# Tuning a nanobody against a Sulfurovum DUF2249 protein

The target is a DUF2249 domain-containing protein from Sulfurovum sp., possibly just one domain of it. The binder is a 114-residue nanobody.

Target sequence: MIKIPLDARELEHPIPLQLAIGYLQKMSQEEYLYMLHRKRPVPLIELAKEKGFICLVEKDKQEVWHILISKNQEINLEELMDV

Starting nanobody: QVQLVESGGGLVQAGGSLRLSCAASGSIDNMLFMGWYRQAPGKQRELVAAIIGRRSIYYADSVKGRFTLSRDNAKNTVYLQMNSLKPEDTAVYYCNVILDGNYWGQGTQVTVSS

Here is the predicted structure of the unmutated complex.
Amino acid sequence: MIKIPLDARELEHPIPLQLAIGYLQKMSQEEYLYMLHRKRPVPLIELAKEKGFICLVEKDKQEVWHILISKNQEINLEELMDV
Amino acid sequence: QVQLVESGGGLVQAGGSLRLSCAASGSIDNMLFMGWYRQAPGKQRELVAAIIGRRSIYYADSVKGRFTLSRDNAKNTVYLQMNSLKPEDTAVYYCNVILDGNYWGQGTQVTVSS
Repeated sequence: MIKIPLDARELEHPIPLQLAIGYLQKMSQEEYLYMLHRKRPVPLIELAKEKGFICLVEKDKQEVWHILISKNQEINLEELMDV
Repeated sequence: QVQLVESGGGLVQAGGSLRLSCAASGSIDNMLFMGWYRQAPGKQRELVAAIIGRRSIYYADSVKGRFTLSRDNAKNTVYLQMNSLKPEDTAVYYCNVILDGNYWGQGTQVTVSS
């Protein structure tokens, strides 16, 4: 699996959403998005689930949100999570 | 492959209203994103309002309570109702759709006079 990193902790709304949507539109079965954010990105998570992507969302001890999104139903996102 | 046709821009006095339309030439049933951006002279383009997927709607803080986004699924058209307009709303407004590609309209001018 190929990681697409997106660190959005210093980005202003709506830039993180715009970038993530662009990645979802283009990503392959061998890729997954790994996003870091200061807030839980509810619209993105809902869009991903609506379009049949798998998602894993966790908040770490530093209050940073980790969002993993893939279109590959056969992978285990928990194994790719750093939290 | 998808063409977007914007309409409804113009000149209006402060406190007035305008309704923008964005009609898509093809099916947008599987869209990821549809919405309105605006760009004033000398400023960066900003997202004003958007539909994300089927259910999520976003508004910029500067327009919340004044602008309303709606969608006519049968016509593949998105509307932006703009009420209580201010001179700072003066900009070119662009329709954007993300589907199998990233599509933009040509823009429609909105001018709000004091």

The site is mostly helical. At the start, the nanobody meets a hydrophobic patch formed by the target's L17, I21 and L47, along with polar Q18 and Q25, charged E46, E50 and K51, and a loop carrying H13 and P14.

All structures and outcomes here come from computation, with nothing measured in the lab. Numbering runs sequentially along each chain, not by an antibody scheme. Mutations are always in the nanobody, and each variant is compared with its parent, the best design so far.

## 1. What do I52Y and Y58W do in CDR2?

I52 rests against the target's L17 and L47, and Y58 against its H13. Both become larger.

Prediction: The pair impairs binding. The variant cannot be placed reliably on the target. Crowding is possible, but either mutation could be responsible.

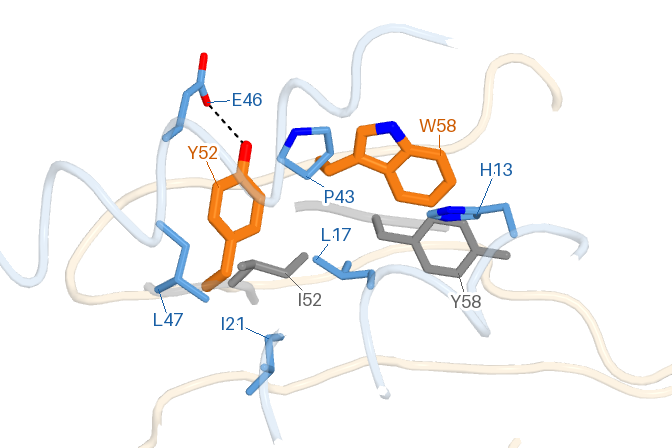
I52Y and Y58W near target H13, L17 and L47, with old side chains gray, new ones orange and target residues blue. Dashes in these pictures mark polar contacts in a single prediction; the text counts only contacts that most of the models share.

## 2. How do L32I and G53P fare together?

L32, in CDR1, contacts the target's I21, Q25, L47 and K51. G53, in CDR2, grazes the target's L47 and E50.

Prediction: The combination is computed to be unfavorable, and its binding mode is uncertain. Isoleucine branches close to the backbone and proline restricts it, so either might distort its loop.

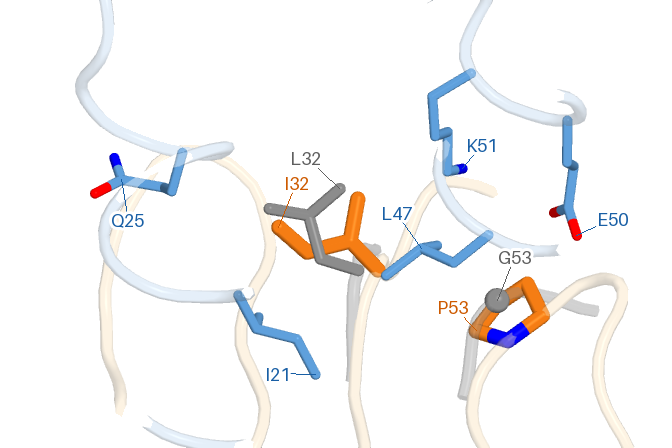
L32I and G53P laid onto the parent's pose, near target I21, L47 and E50.

## 3. What happens with N30L?

N30, in CDR1, hydrogen-bonds through its backbone to the target's K51.

Prediction: Leucine is predicted to be harmful, and no dependable complex emerges. A backbone bond needs no particular side chain, so the contacts leave this unexplained.

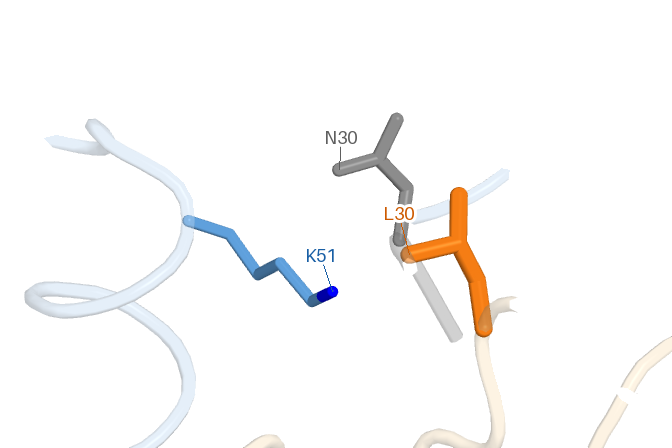
N30L beside target K51.

## 4. How does L99Y play out in CDR3?

L99 only brushes the target's Q25. Tyrosine is larger and more polar.

Prediction: Binding is expected to weaken. The variant's placement is unreliable, and so marginal a contact offers little clue why.

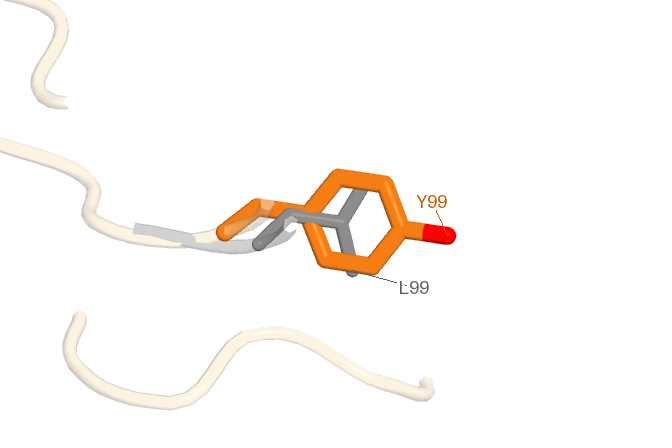
L99Y, with no target residue close enough to draw.

## 5. What about S56Y with Y58E?

In CDR2, S56 hydrogen-bonds to the target's E46, while Y58 lies against its H13.

Prediction: The pair greatly improves binding and gives a new parent. Y56 covers the target's V42 and P43, and E58 adds a hydrogen bond to H13 while staying against it. The backbone bond from the nanobody's D100 to target Q25 is lost. The ring probably buries nonpolar surface that serine cannot reach, and a carboxylate suits histidine, though this variant cannot divide the credit.

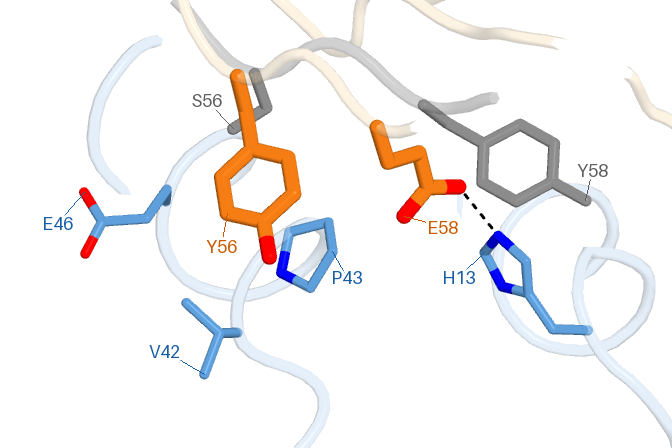
S56Y and Y58E with target H13, V42, P43 and E46.

## 6. What does D100L change?

D100, in CDR3, now makes only glancing contact with the target's Q25. Leucine removes its charge.

Prediction: The mutation is computed to be unfavorable, even though L100 restores the backbone bond to Q25. The contacts do not explain the loss, and one extra hydrogen bond is no guarantee of progress.

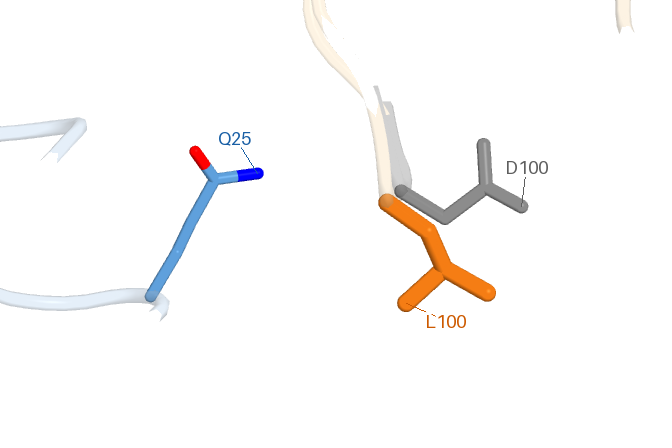
D100L beside target Q25.

## 7. What is the effect of F33L?

F33, in CDR1, lies across the target's L17 and I21. Leucine is also hydrophobic, but smaller.

Prediction: The swap impairs binding. L33 keeps I21 but loses L17. Elsewhere, the nanobody's R55 gains a salt bridge to target E46, while I52 loses target P43 and L99 loses its backbone bond to target Q25. The ring may fill this space better and steady its neighbors.

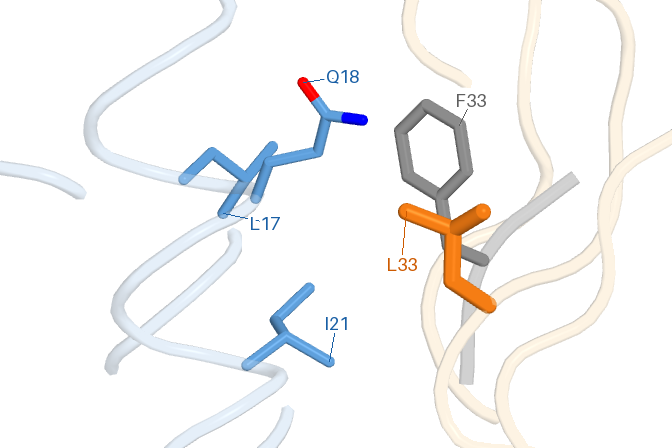
F33L with target L17, Q18 and I21.

## 8. How do F33N and Y56D fare?

F33 contacts the target's L17 and I21, and Y56 its V42 and P43. Both rings become small polar groups.

Prediction: The pair is predicted to be very harmful, leaving no trustworthy complex. Two nonpolar patches probably lose their cover, and aspartate may also repel the target's E46.

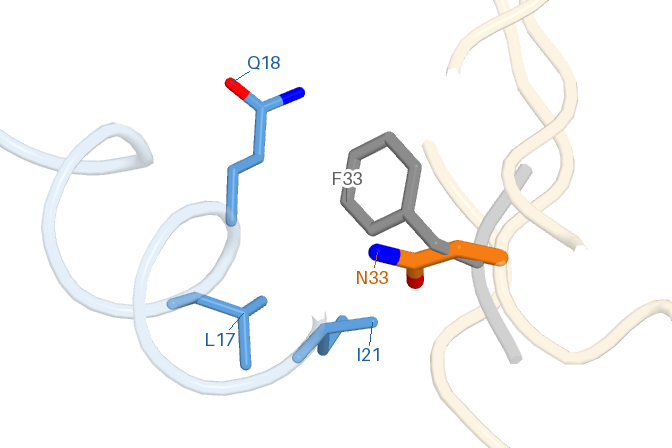
F33N laid onto the parent's pose, near target L17, Q18 and I21.

## 9. What follows from L32D with G53F?

L32 sits among the target's I21, Q25, L47 and K51, while G53 lightly touches the target's L47 and E50.

Prediction: Computed binding falls sharply, and the binding mode is unresolved. Burying a charge against hydrophobic residues is usually costly, and a ring may not fit where glycine sits. Either could account for it.

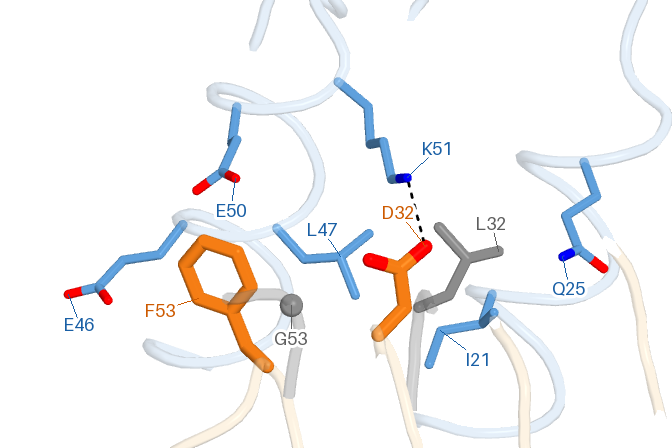
L32D and G53F near target I21, L47, E50 and K51.

## 10. What does Y56E do alone?

Y56 covers the target's V42 and P43. Glutamate replaces its ring with a negative charge.

Prediction: This strongly impairs binding. E56 leaves both residues and lies against the target's E46, while the nanobody's F33 loses target L17. Lost nonpolar contact and neighboring like charges are the likely causes. As a single mutation, it shows that position 56 matters in its own right.

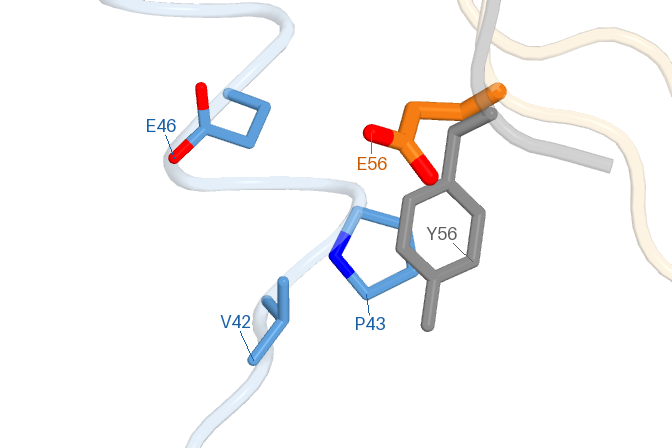
Y56E with target V42, P43 and E46.

## 11. How does I98L compare?

I98, in CDR3, contacts the target's I21. Leucine has the same size but branches differently.

Prediction: The change is computed to be unfavorable. L98 still meets I21, and the nanobody's F33 gains target P14, so no lost contact explains it. Side-chain shape may matter here.

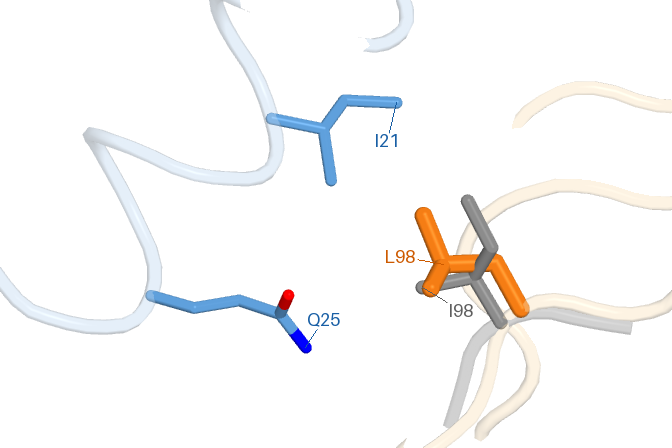
I98L with target I21 and Q25.

## 12. What do L32W and L99A bring?

L32 contacts the target's I21, Q25, L47 and K51, and L99 bonds to Q25 through its backbone. One grows while the other shrinks.

Prediction: The pair is predicted to be very helpful, and the variant becomes the parent. W32 keeps leucine's partners and also reaches the target's L24 and F53. A99 retains the backbone bond, and the nanobody's M31 gains one to target K51. The broad indole plausibly fills a hydrophobic hollow, although its effect is not separated from alanine's.

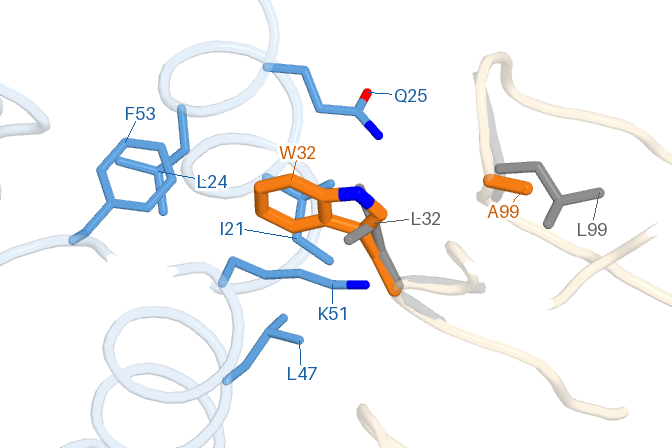
L32W and L99A with target I21, L24, Q25, L47, K51 and F53.

## 13. And M31F, next door?

M31, in CDR1, meets the target's K51 through a backbone hydrogen bond.

Prediction: Phenylalanine improves binding and is carried forward. The backbone bond persists, while the nanobody's E58 lies less snugly against target H13 but keeps its hydrogen bond. No new contact explains the gain, though the ring might help shape CDR1.

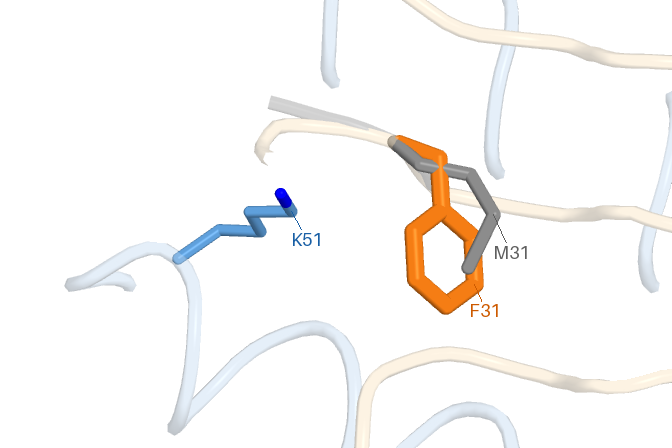
M31F beside target K51.

## 14. What happens when I52Y joins Y56F?

I52 contacts the target's L17, P43 and L47. Y56, which loses its hydroxyl here, now spans the target's V42, P43 and E46.

Prediction: Together they impair binding. Both keep their partners, but the nanobody's E58 loses its hydrogen bond to target H13, and the bond to target Q18 passes from framework Y37 to N96. Extra bulk at 52 may nudge the interface, but the missing hydroxyl could also contribute.

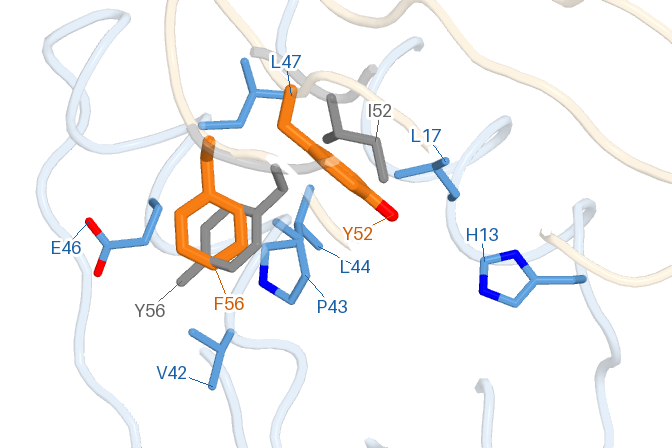
I52Y and Y56F with target L17, V42, P43, E46 and L47.

## 15. How does F33K fare with Y56F?

F33 now rests on the target's L17, and Y56 on its V42, P43 and E46.

Prediction: This combination is computed to be unfavorable. K33 reaches L17 and I21, and F56 keeps tyrosine's partners, but the nanobody's Y37 loses target P14. Lysine's charge may sit poorly by the hydrophobic patch. However, both variants containing Y56F fall behind, so the hydroxyl may matter too.

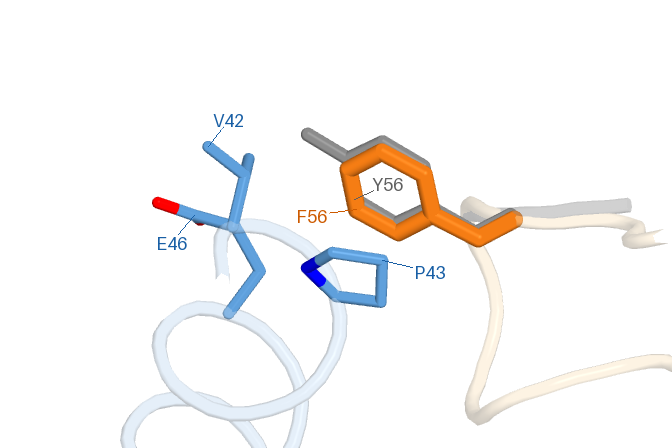
Y56F with target V42, P43 and E46.

## 16. What comes of F31D and I52Q?

F31 bonds to the target's K51 through its backbone, and I52 contacts the target's L17, P43 and L47.

Prediction: Binding is expected to drop steeply, with no credible placement on the target. Glutamine probably suits those nonpolar partners poorly, and aspartate gives up the ring that is predicted to help at 31.

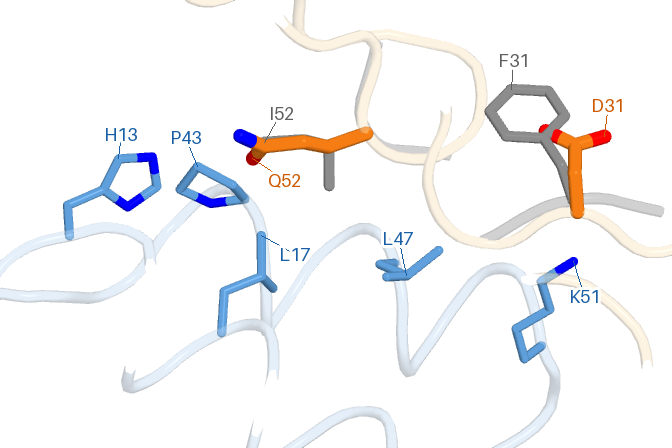
F31D and I52Q near target L17, P43, L47 and K51.

## 17. What do W32Y and F33P do to CDR1?

W32 lies among the target's I21, L24, Q25, L47, K51 and F53, while F33 contacts its L17.

Prediction: The pair is predicted to be highly harmful, and the complex becomes uncertain. Tyrosine may fill the hollow less well, and proline may bend the loop. Their effects cannot be separated.

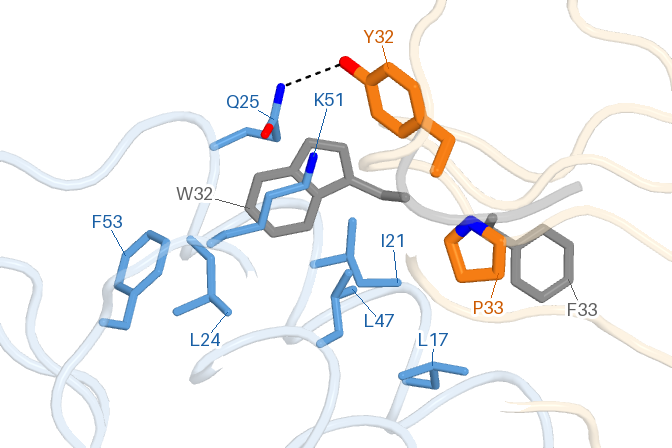
W32Y and F33P with target L17, I21, L24, L47 and F53.

## 18. How about Y56L with E58Q?

Y56 spans the target's V42, P43 and E46, and E58 hydrogen-bonds to its H13.

Prediction: These mutations severely impair binding. L56 keeps only P43, while Q58 preserves the bond to H13. Reduced coverage is the most visible explanation, though losing the charge at 58 may add to it.

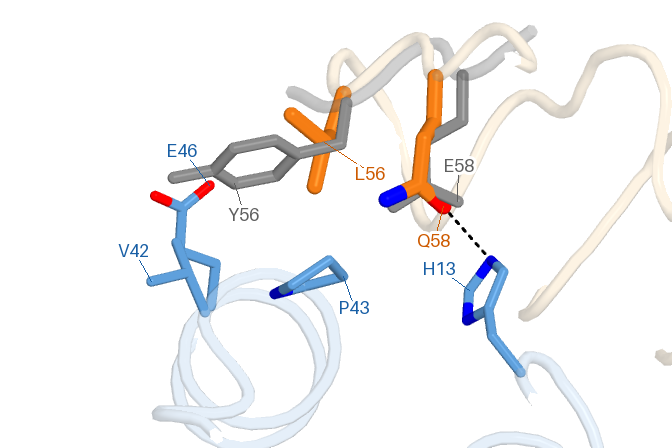
Y56L and E58Q with target H13, V42, P43 and E46.

## 19. What results from I52V and E58K?

I52 contacts the target's L17, P43 and L47, and E58 bonds to its H13. One is shortened and the other reverses charge.

Prediction: The pair is computed to be strongly unfavorable. V52 keeps the same partners, while K58 touches H13 without a hydrogen bond. Lysine is probably a poorer match for histidine, and valine may fit more loosely.

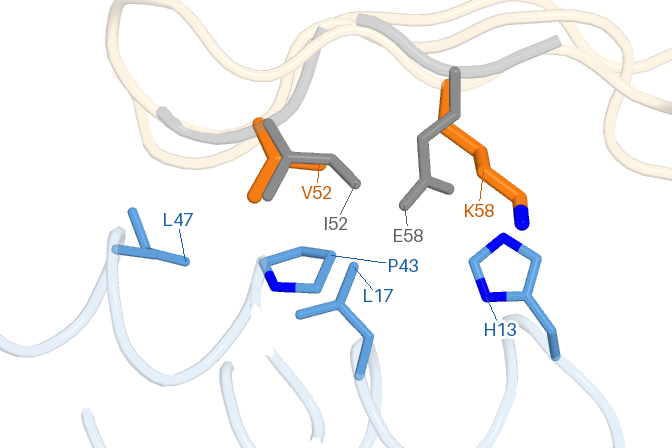
I52V and E58K with target H13, L17, P43 and L47.

## What the target wants

The best design is variant 13, carrying M31F, L32W, S56Y, Y58E and L99A. It is predicted to bind far better than the start, with a confidently modelled interface.

Final nanobody: QVQLVESGGGLVQAGGSLRLSCAASGSIDNFWFMGWYRQAPGKQRELVAAIIGRRYIEYADSVKGRFTLSRDNAKNTVYLQMNSLKPEDTAVYYCNVIADGNYWGQGTQVTVSS

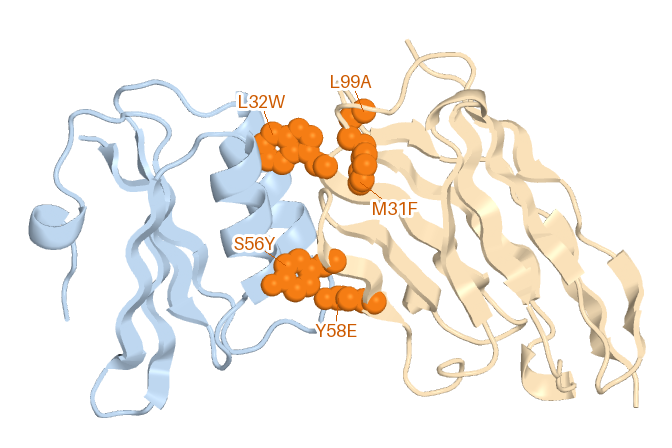
The final complex, with the target pale blue, the nanobody pale orange and side chains that differ from the start as orange spheres.

The predictions favor broad hydrophobic coverage from CDR1 and CDR2. That means tryptophan at 32 against the target's I21, L24, L47 and F53, phenylalanine at 33 on its L17, and tyrosine at 56 over its V42 and P43. Isoleucine at 52 meets the target's L17, P43 and L47. Evidence is most direct at 33 and 56, since 32 and 52 change only in pairs.

Around this core, the favored design has hydrogen bonds from E58 to target H13 and from framework Y37 to target Q18. The backbones of F31, R54 and A99 bond to the target's K51, E50 and Q25, respectively. Phenylalanine is preferred over methionine at 31, for unclear reasons.

The predictions argue against shrinking the rings at 33 and 56, or placing an acid at 56 beside the target's E46. Paired mutations also warn against polar or charged groups facing the hydrophobic patch, lysine at 58 and replacing the nanobody's G53. Added hydrophobicity is not favored everywhere: leucine at 30 or 100 is predicted to impair binding.